Side-chain changes in an antibody Fv modelled against a Saccharopolyspora ATPase subunit F

The starting design was an antibody Fv that sat on subunit F of the V/A-type H+-transporting ATPase from Saccharopolyspora, with its heavy chain over a largely hydrophobic surface and its light chain beside an acidic one. All structures were predicted, and every effect on binding was computed from them rather than measured.

Target sequence, possibly a single domain: MGTVVAIGEWARVQGWGLVGVEIRGGEDAAAVQLSWDSLGDDVSVVILTPAAAEALDHRLDGSALPLVAVMPP

Starting design: VH: QVQLVQSGAEVKKPGSSVKVSCKASGYTFAVYAMHWVRQAPGQGLEWIGWIHAFFGEIEYNEKFKGKATITADESTNTAYMELSSLRSEDTAVYYCARDGLLSPLGYWGQGTLVTVSS VL: DIQMTQSPSTLSASVGDRVTITCRSSQSLSGSDGKNRLEWYQQKPGKAPKLLIYKADKLESGVPARFSGSGSGTEFTLTISSLQPDDFATYYCFQNSYYPYTFGQGTKVEVK

Backbone model:
């Protein structure tokens, strides 16, 4: 099983840390893009806040790994 | 080649229940929300709710709480919606639709006509 | 609940006409992130709706370029620059900014 990473504003993603998910910075679009660009090849799933998904836009075209799950609003 | 295939039309009596299925293929079922939308004959569209299997979350339009129960079975990639205590005004076509990561409701099932009549 | 009101309810047009449909929301759809989560759907009799436009002005993949969307806040417009025979249908706006998500009542575009 690969690594699971969450990217987004802290208030929305911090709880994932309690279940062993790695939390990456994502308070604004620049932070989200840096966090996304630093993902290692071992990452299998990325959890995104809605704002983080918006900041990544076309980078989320659906056939590429890692799998992306966008949190509900 | 995302596909959503719904169960067939149903004719039901008032007071009974019905369970509509939506079998998904061509994508990872758990990571996209599945929505339910209805359309009464000759009428517009109404959003019922969604289920997101990965997050284990369900959201309902308050109007349909107590009427609709949304579930999913990840082992069969199938979403379900059960309607209880059927009345004639529940007669409608019911659609499932997959949420996108950035573009909602891009893929729709063919619809299931539920007819409630005595 | 946010009411979505479309105008006109019915529109008669000929092939080649420029068609404009308006959707007005009872509250601004520009959430805290400034994004208007407003979509346009096309529906033909006996068929499921088809997504045309999302986020007010973004064209869905595979949708002809004659369709465009615009607007923000409370007023949104779908435009078909040159109506084609395939475009006679009912059009719905849909907001997914606030629960419950709501559709407009629809605009039927029919042959003149």

Residues are numbered sequentially along each chain, and those of the antibody are marked heavy or light. Heavy Thr28, Val31, Phe54, Phe55 and Leu101 covered the target's strand residues Val45, Ile47 and Leu67 to Val70. Heavy Trp50 met target Pro72, and heavy Leu102 lay against target Ala53, Asp57 and Leu60. Light Arg37 and Lys55 formed salt bridges with target Glu54. Each mutant was made from, and compared with, the best design to that point, called the working design.

(1) Light K58R had a predicted affinity about the same as the starting design's. The CDR-L2 lysine had made no consistent contact, and the arginine only grazed target Asp57, apparently too lightly for the opposite charges to matter. The change was not kept.

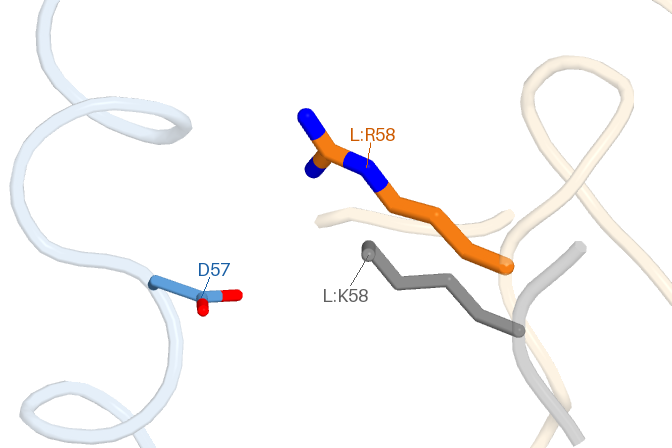
Light K58R beside target Asp57, with the old side chain in gray, the new one in orange and target residues in blue, as in all the close-ups. In every panel, a dashed line is a polar contact in that particular model; the text counts only contacts that most of the models share.

(2) For heavy A33Y, the computed binding outlook was favorable. The CDR-H1 alanine had not engaged the target, whereas tyrosine hydrogen-bonded to the backbone of target Val70 and Met71 and rested against Val70 and Pro72. In this setting its reach and hydroxyl group seemingly outweighed the loss of contacts between heavy Leu102 and target Ala53 and between light Lys55 and target Glu54. The mutant became the working design.

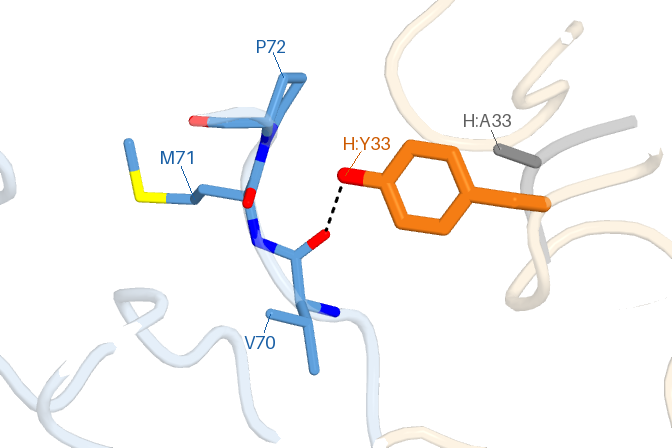
Heavy A33Y with target Val70, Met71 and Pro72.

(3) Heavy F55I appeared to leave predicted affinity far lower. The phenylalanine, in CDR-H2, had contacted target Trp16, Ile47 and the stretch from Ala69 to Pro72; with isoleucine, the complex could not be modelled reliably. A branched aliphatic group probably could not replace a broad, flat ring there, so hydrophobicity alone seemed insufficient.

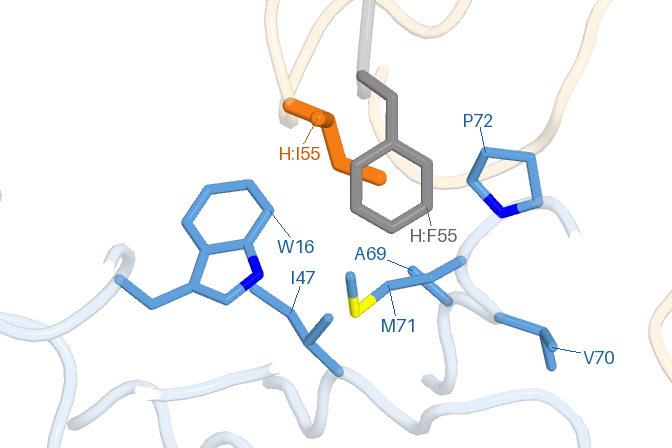
Heavy F55I with target Trp16, Ile47 and Ala69 to Pro72.

(4) Heavy F54R + light D33E was expected to weaken binding greatly. Heavy Phe54 had covered target Val45, Ile47 and Ala69, while light Asp33 lay near the like charge of target Glu54. The mutant's placement was uncertain, so its contacts could not be read. Arginine would put a charge on nonpolar strand residues, although this pairing did not separate the changes.

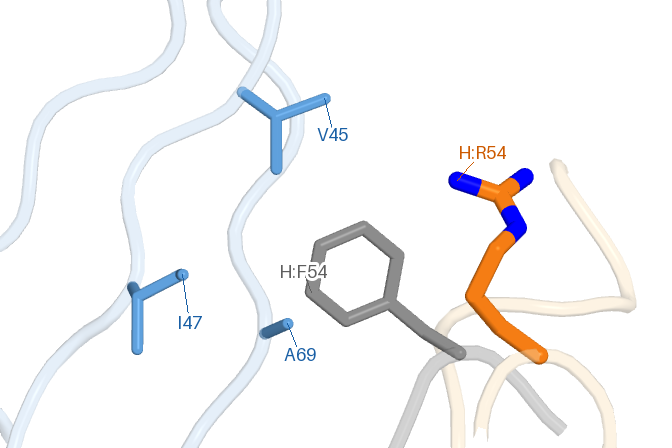
Heavy F54R, laid onto the earlier design's pose, with target Val45, Ile47 and Ala69.

(5) Bearing heavy F54Y + F55T, the Fv was predicted to bind much less strongly. No dependable arrangement replaced the hydrophobic contacts of the two phenylalanines. Tyrosine brought a hydroxyl to a nonpolar patch and threonine removed a ring, and either could have been responsible.

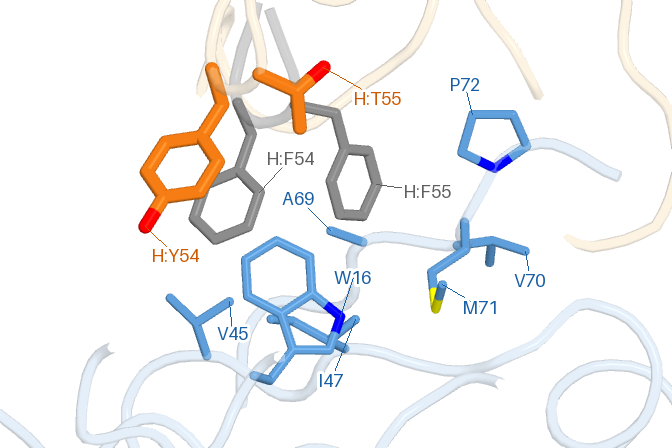
Heavy F54Y + F55T, laid onto the earlier design's pose, with target Trp16, Val45, Ile47 and Ala69 to Pro72.

(6) Light D33E gave a binder likely to be tighter than the working design. The CDR-L1 aspartate had been near target Glu54, whereas the longer glutamate formed a salt bridge with the helix residue Arg12. Heavy Leu102 also regained target Ala53. Trading a repulsion for an attraction plausibly explained the gain, and the change was carried forward. The result also implicated heavy F54R in the outcome of mutant 4.

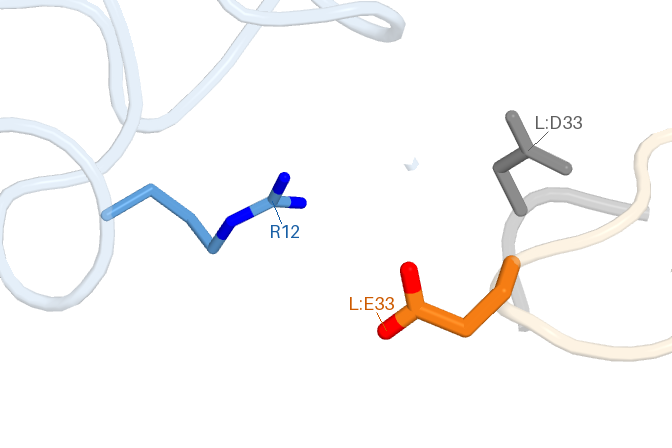
Light D33E with target Arg12, the old binder laid onto the new pose.

(7) The modelled affinity of heavy F55I + E57V + L102R was far below that of the working design. Heavy Glu57 had only brushed target Pro72, and heavy Leu102 had lain against target Ala53, Glu54 and Asp57. The mutant could not be positioned with any certainty. Since F55I had been so damaging alone, little could be learned about the other changes.

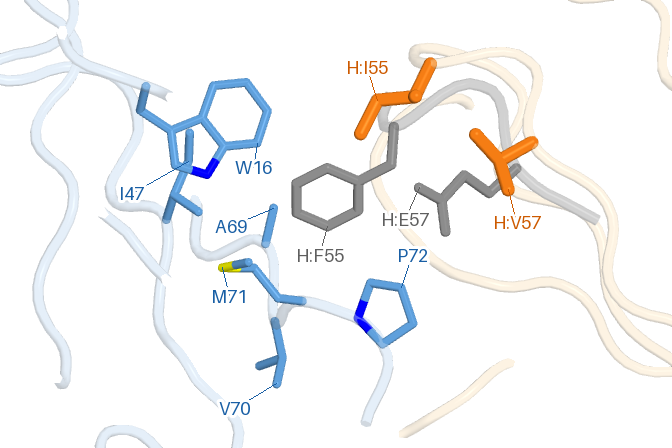
Heavy F55I + E57V, laid onto the earlier design's pose, with target Trp16, Ile47 and Ala69 to Pro72.

(8) For heavy F55Y + L101D, the predicted outlook was strongly unfavorable. Heavy Leu101, in CDR-H3, had rested on target Val68, and heavy Phe55 on its broad nonpolar site. No trustworthy complex emerged. Both changes introduced polar groups where water would presumably be excluded, but their shares could not be told apart here.

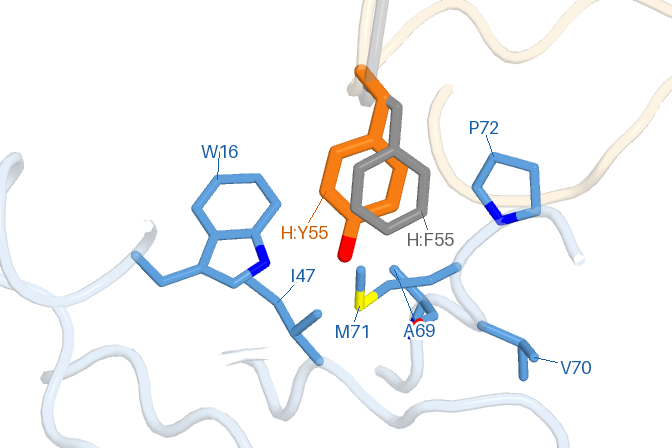
Heavy F55Y, laid onto the earlier design's pose, with target Trp16, Ile47 and Ala69 to Pro72.

(9) Heavy Y33G left computed affinity much lower. Glycine lost the tyrosine's hydrogen bonds to target Val70 and Met71 and its contact with Pro72, although heavy Glu57 settled against target Pro72 and heavy Leu101 against target Val70. The lost contacts need not have been the whole cause, since glycine could also have loosened the backbone of CDR-H1.

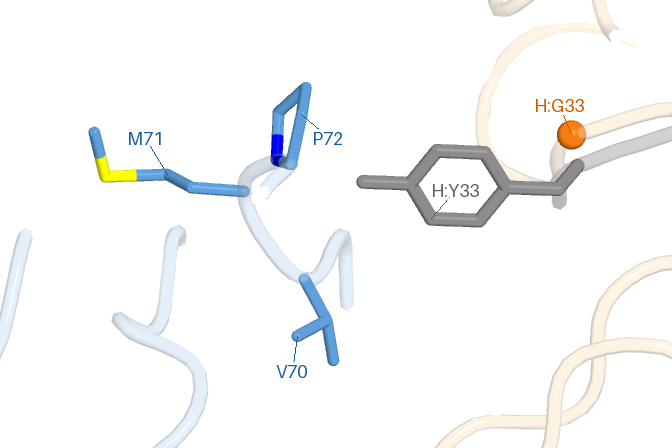
Heavy Y33G with target Val70, Met71 and Pro72.

(10) Heavy E57D + light Y101R was expected to weaken binding. Both positions stayed peripheral, heavy Asp57 skimming target Pro72 and light Arg101 skimming Pro72 and Pro73. Elsewhere, heavy Tyr33 lost its backbone hydrogen bonds and heavy Phe55 lost target Pro72. Heavy Leu101 gained target Val70 and light Arg37 gained target Pro73, apparently without compensating. The pair seemed to disturb its neighbors, and was not kept.

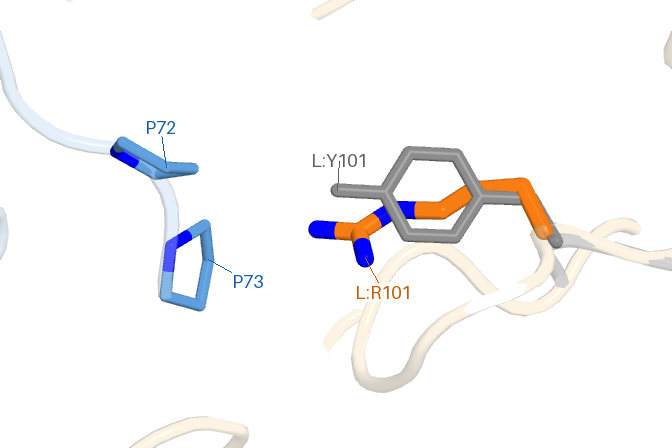
Light Y101R with target Pro72 and Pro73, the old binder laid onto the new pose.

(11) With heavy F55Y alone, the Fv was predicted to bind far less strongly. The ring was preserved, yet the mutant had no reliable placement. The site bounded by target Trp16, Ile47 and Ala69 to Pro72 probably lacked room or a partner for the hydroxyl. This change could by itself have accounted for mutant 8.

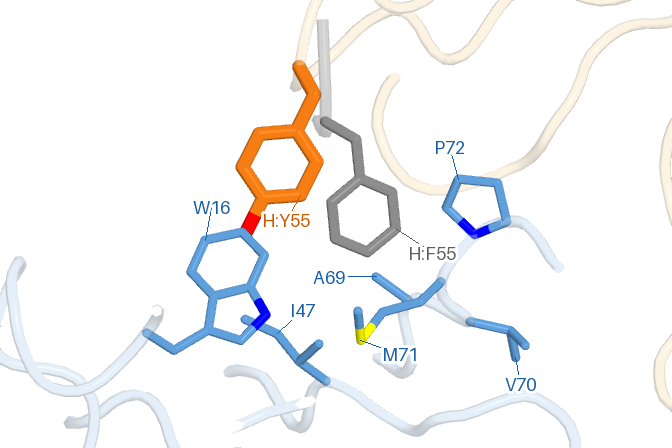
Heavy F55Y, laid onto the earlier design's pose, with target Trp16, Ile47 and Ala69 to Pro72.

(12) Light G34V + K58R yielded a binder predicted to be tighter than the working design. Neither original residue had held a consistent contact. Light Val34 now just reached target Pro50, and light Arg58 formed a salt bridge with target Asp57. Because K58R had been neutral in the starting design, its bridge may have depended on the valine or on the changes adopted since. Both changes were carried forward.

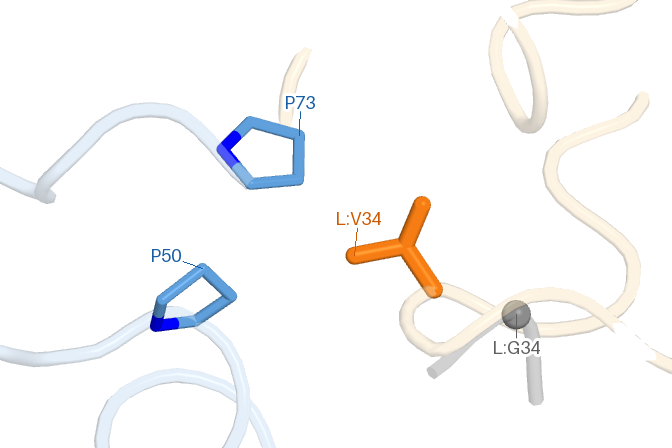
Light G34V with target Pro50 and Pro73.

(13) The predicted affinity of heavy Y33A was about equal to that of the working design. Alanine gave up the hydrogen bonds to target Val70 and Met71 and made no replacement, so the contacts did not explain the outcome. The light-chain changes may have made the tyrosine less necessary, and alanine would restrain the backbone more than glycine had. Tyrosine was retained.

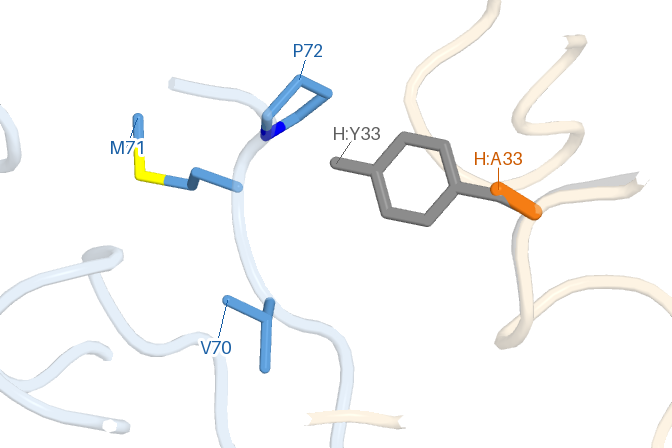
Heavy Y33A with target Val70, Met71 and Pro72.

(14) For heavy F54L + light E33D, the modelled outlook was unfavorable. Leucine lost the phenylalanine's contacts with target Val45 and Ile47 and scarcely reached Ala69. Aspartate left the like charge of target Glu9, but gave up the bridge to Arg12 and lay marginally against Glu54. Heavy Tyr33 gained contact with target Val70. Both smaller side chains seemed to fall short of their partners, and neither could be blamed alone.

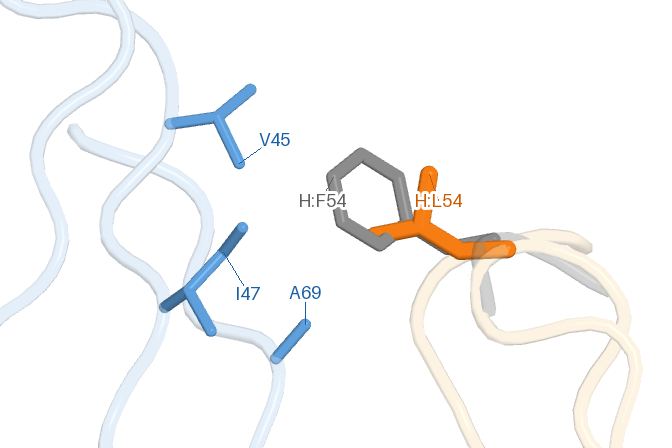
Heavy F54L with target Val45, Ile47 and Ala69.

(15) Heavy A53T + P104A + G106A raised the predicted affinity. None of these positions, the first in CDR-H2 and the others in CDR-H3, engaged the target consistently before or after, so contacts offered no explanation. An indirect effect on the loops bearing heavy Phe54, Phe55, Leu101 and Leu102 was possible. The three changes were adopted together.

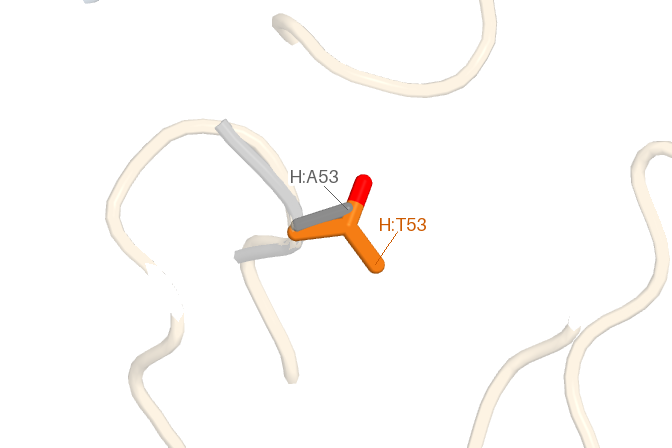
Heavy A53T, with no target residue close enough to be drawn.

(16) Heavy L102W + light R37K was expected to weaken binding severely. Tryptophan kept the leucine's contacts with target Ala53 and Asp57, added Glu54 and Leu60, and hydrogen-bonded to Asp61. However, lysine lost the arginine's salt bridge with target Glu54, and heavy Leu101 came away from target Val68 and Val70. The bulky ring may have displaced CDR-H3, or the shorter lysine may have released an anchor. A wider footprint at one position did not make up for the losses.

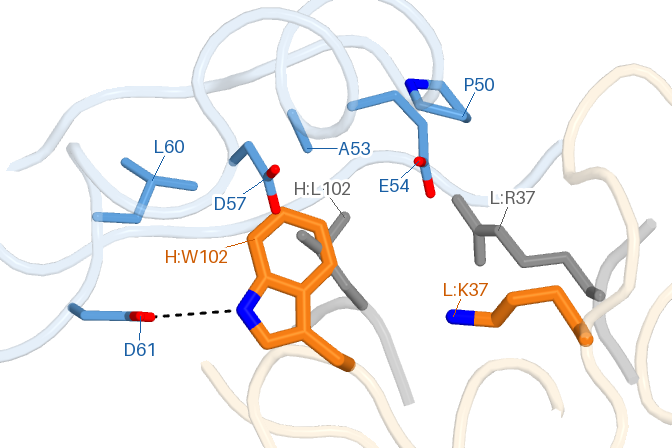
Heavy L102W + light R37K with target Pro50, Ala53, Glu54, Asp57, Leu60 and Asp61.

(17) Bearing light K55L, the Fv was predicted to bind with roughly unchanged strength. The CDR-L2 lysine had by then only a slight contact with target Glu54, and leucine lay more fully against it. Light Glu33 meanwhile lost both its bridge to target Arg12 and its unfavorable proximity to Glu9. These effects may have cancelled, and lysine was retained.

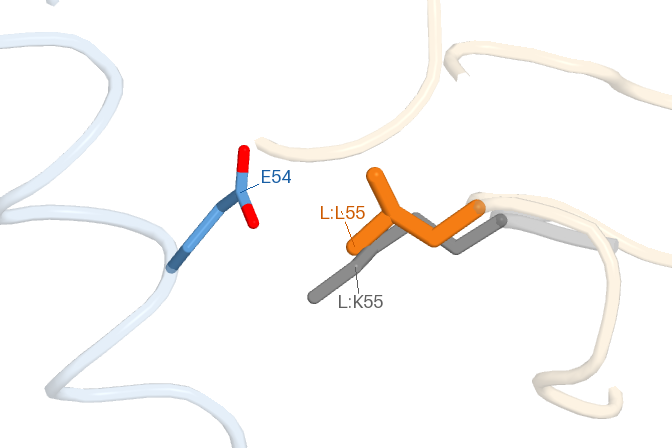
Light K55L with target Glu54.

The best design overall was mutant 15, which carried heavy A33Y + A53T + P104A + G106A and light D33E + G34V + K58R. Its predicted binding was far better than that of the starting design, and its interface was modelled with confidence.

Final design: VH: QVQLVQSGAEVKKPGSSVKVSCKASGYTFAVYYMHWVRQAPGQGLEWIGWIHTFFGEIEYNEKFKGKATITADESTNTAYMELSSLRSEDTAVYYCARDGLLSALAYWGQGTLVTVSS VL: DIQMTQSPSTLSASVGDRVTITCRSSQSLSGSEVKNRLEWYQQKPGKAPKLLIYKADRLESGVPARFSGSGSGTEFTLTISSLQPDDFATYYCFQNSYYPYTFGQGTKVEVK

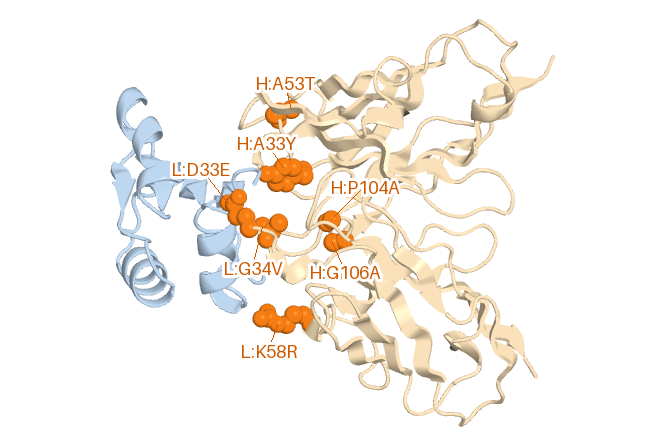
The whole final complex, with the target in pale blue, the binder in pale orange and side chains that differ from the start as orange spheres.

Against this target, the predictions favored above all a nonpolar aromatic cover for the strand surface and adjoining Trp16. Heavy position 55 needed phenylalanine, tolerating neither isoleucine nor tyrosine. Phenylalanine also appeared preferable at heavy 54, though it was only ever replaced alongside other changes. The best design kept leucines at heavy 101 and 102, over target Val68 and Val70 and over Ala53 and Asp57, respectively. Tyrosine at heavy 33 reached the target backbone and helped early, but later appeared replaceable by alanine.

Around this core, the predictions favored long, complementary charged side chains: light Glu33 for target Arg12, light Arg37 for target Glu54 and light Arg58 for target Asp57, with light Val34 against target Pro50 and Pro73. Of these, only the glutamate showed a benefit in isolation. The models argued against polar groups on the hydrophobic patch, smaller residues in place of the phenylalanines, glycine at heavy 33, and combinations that gained peripheral contacts at the expense of central ones.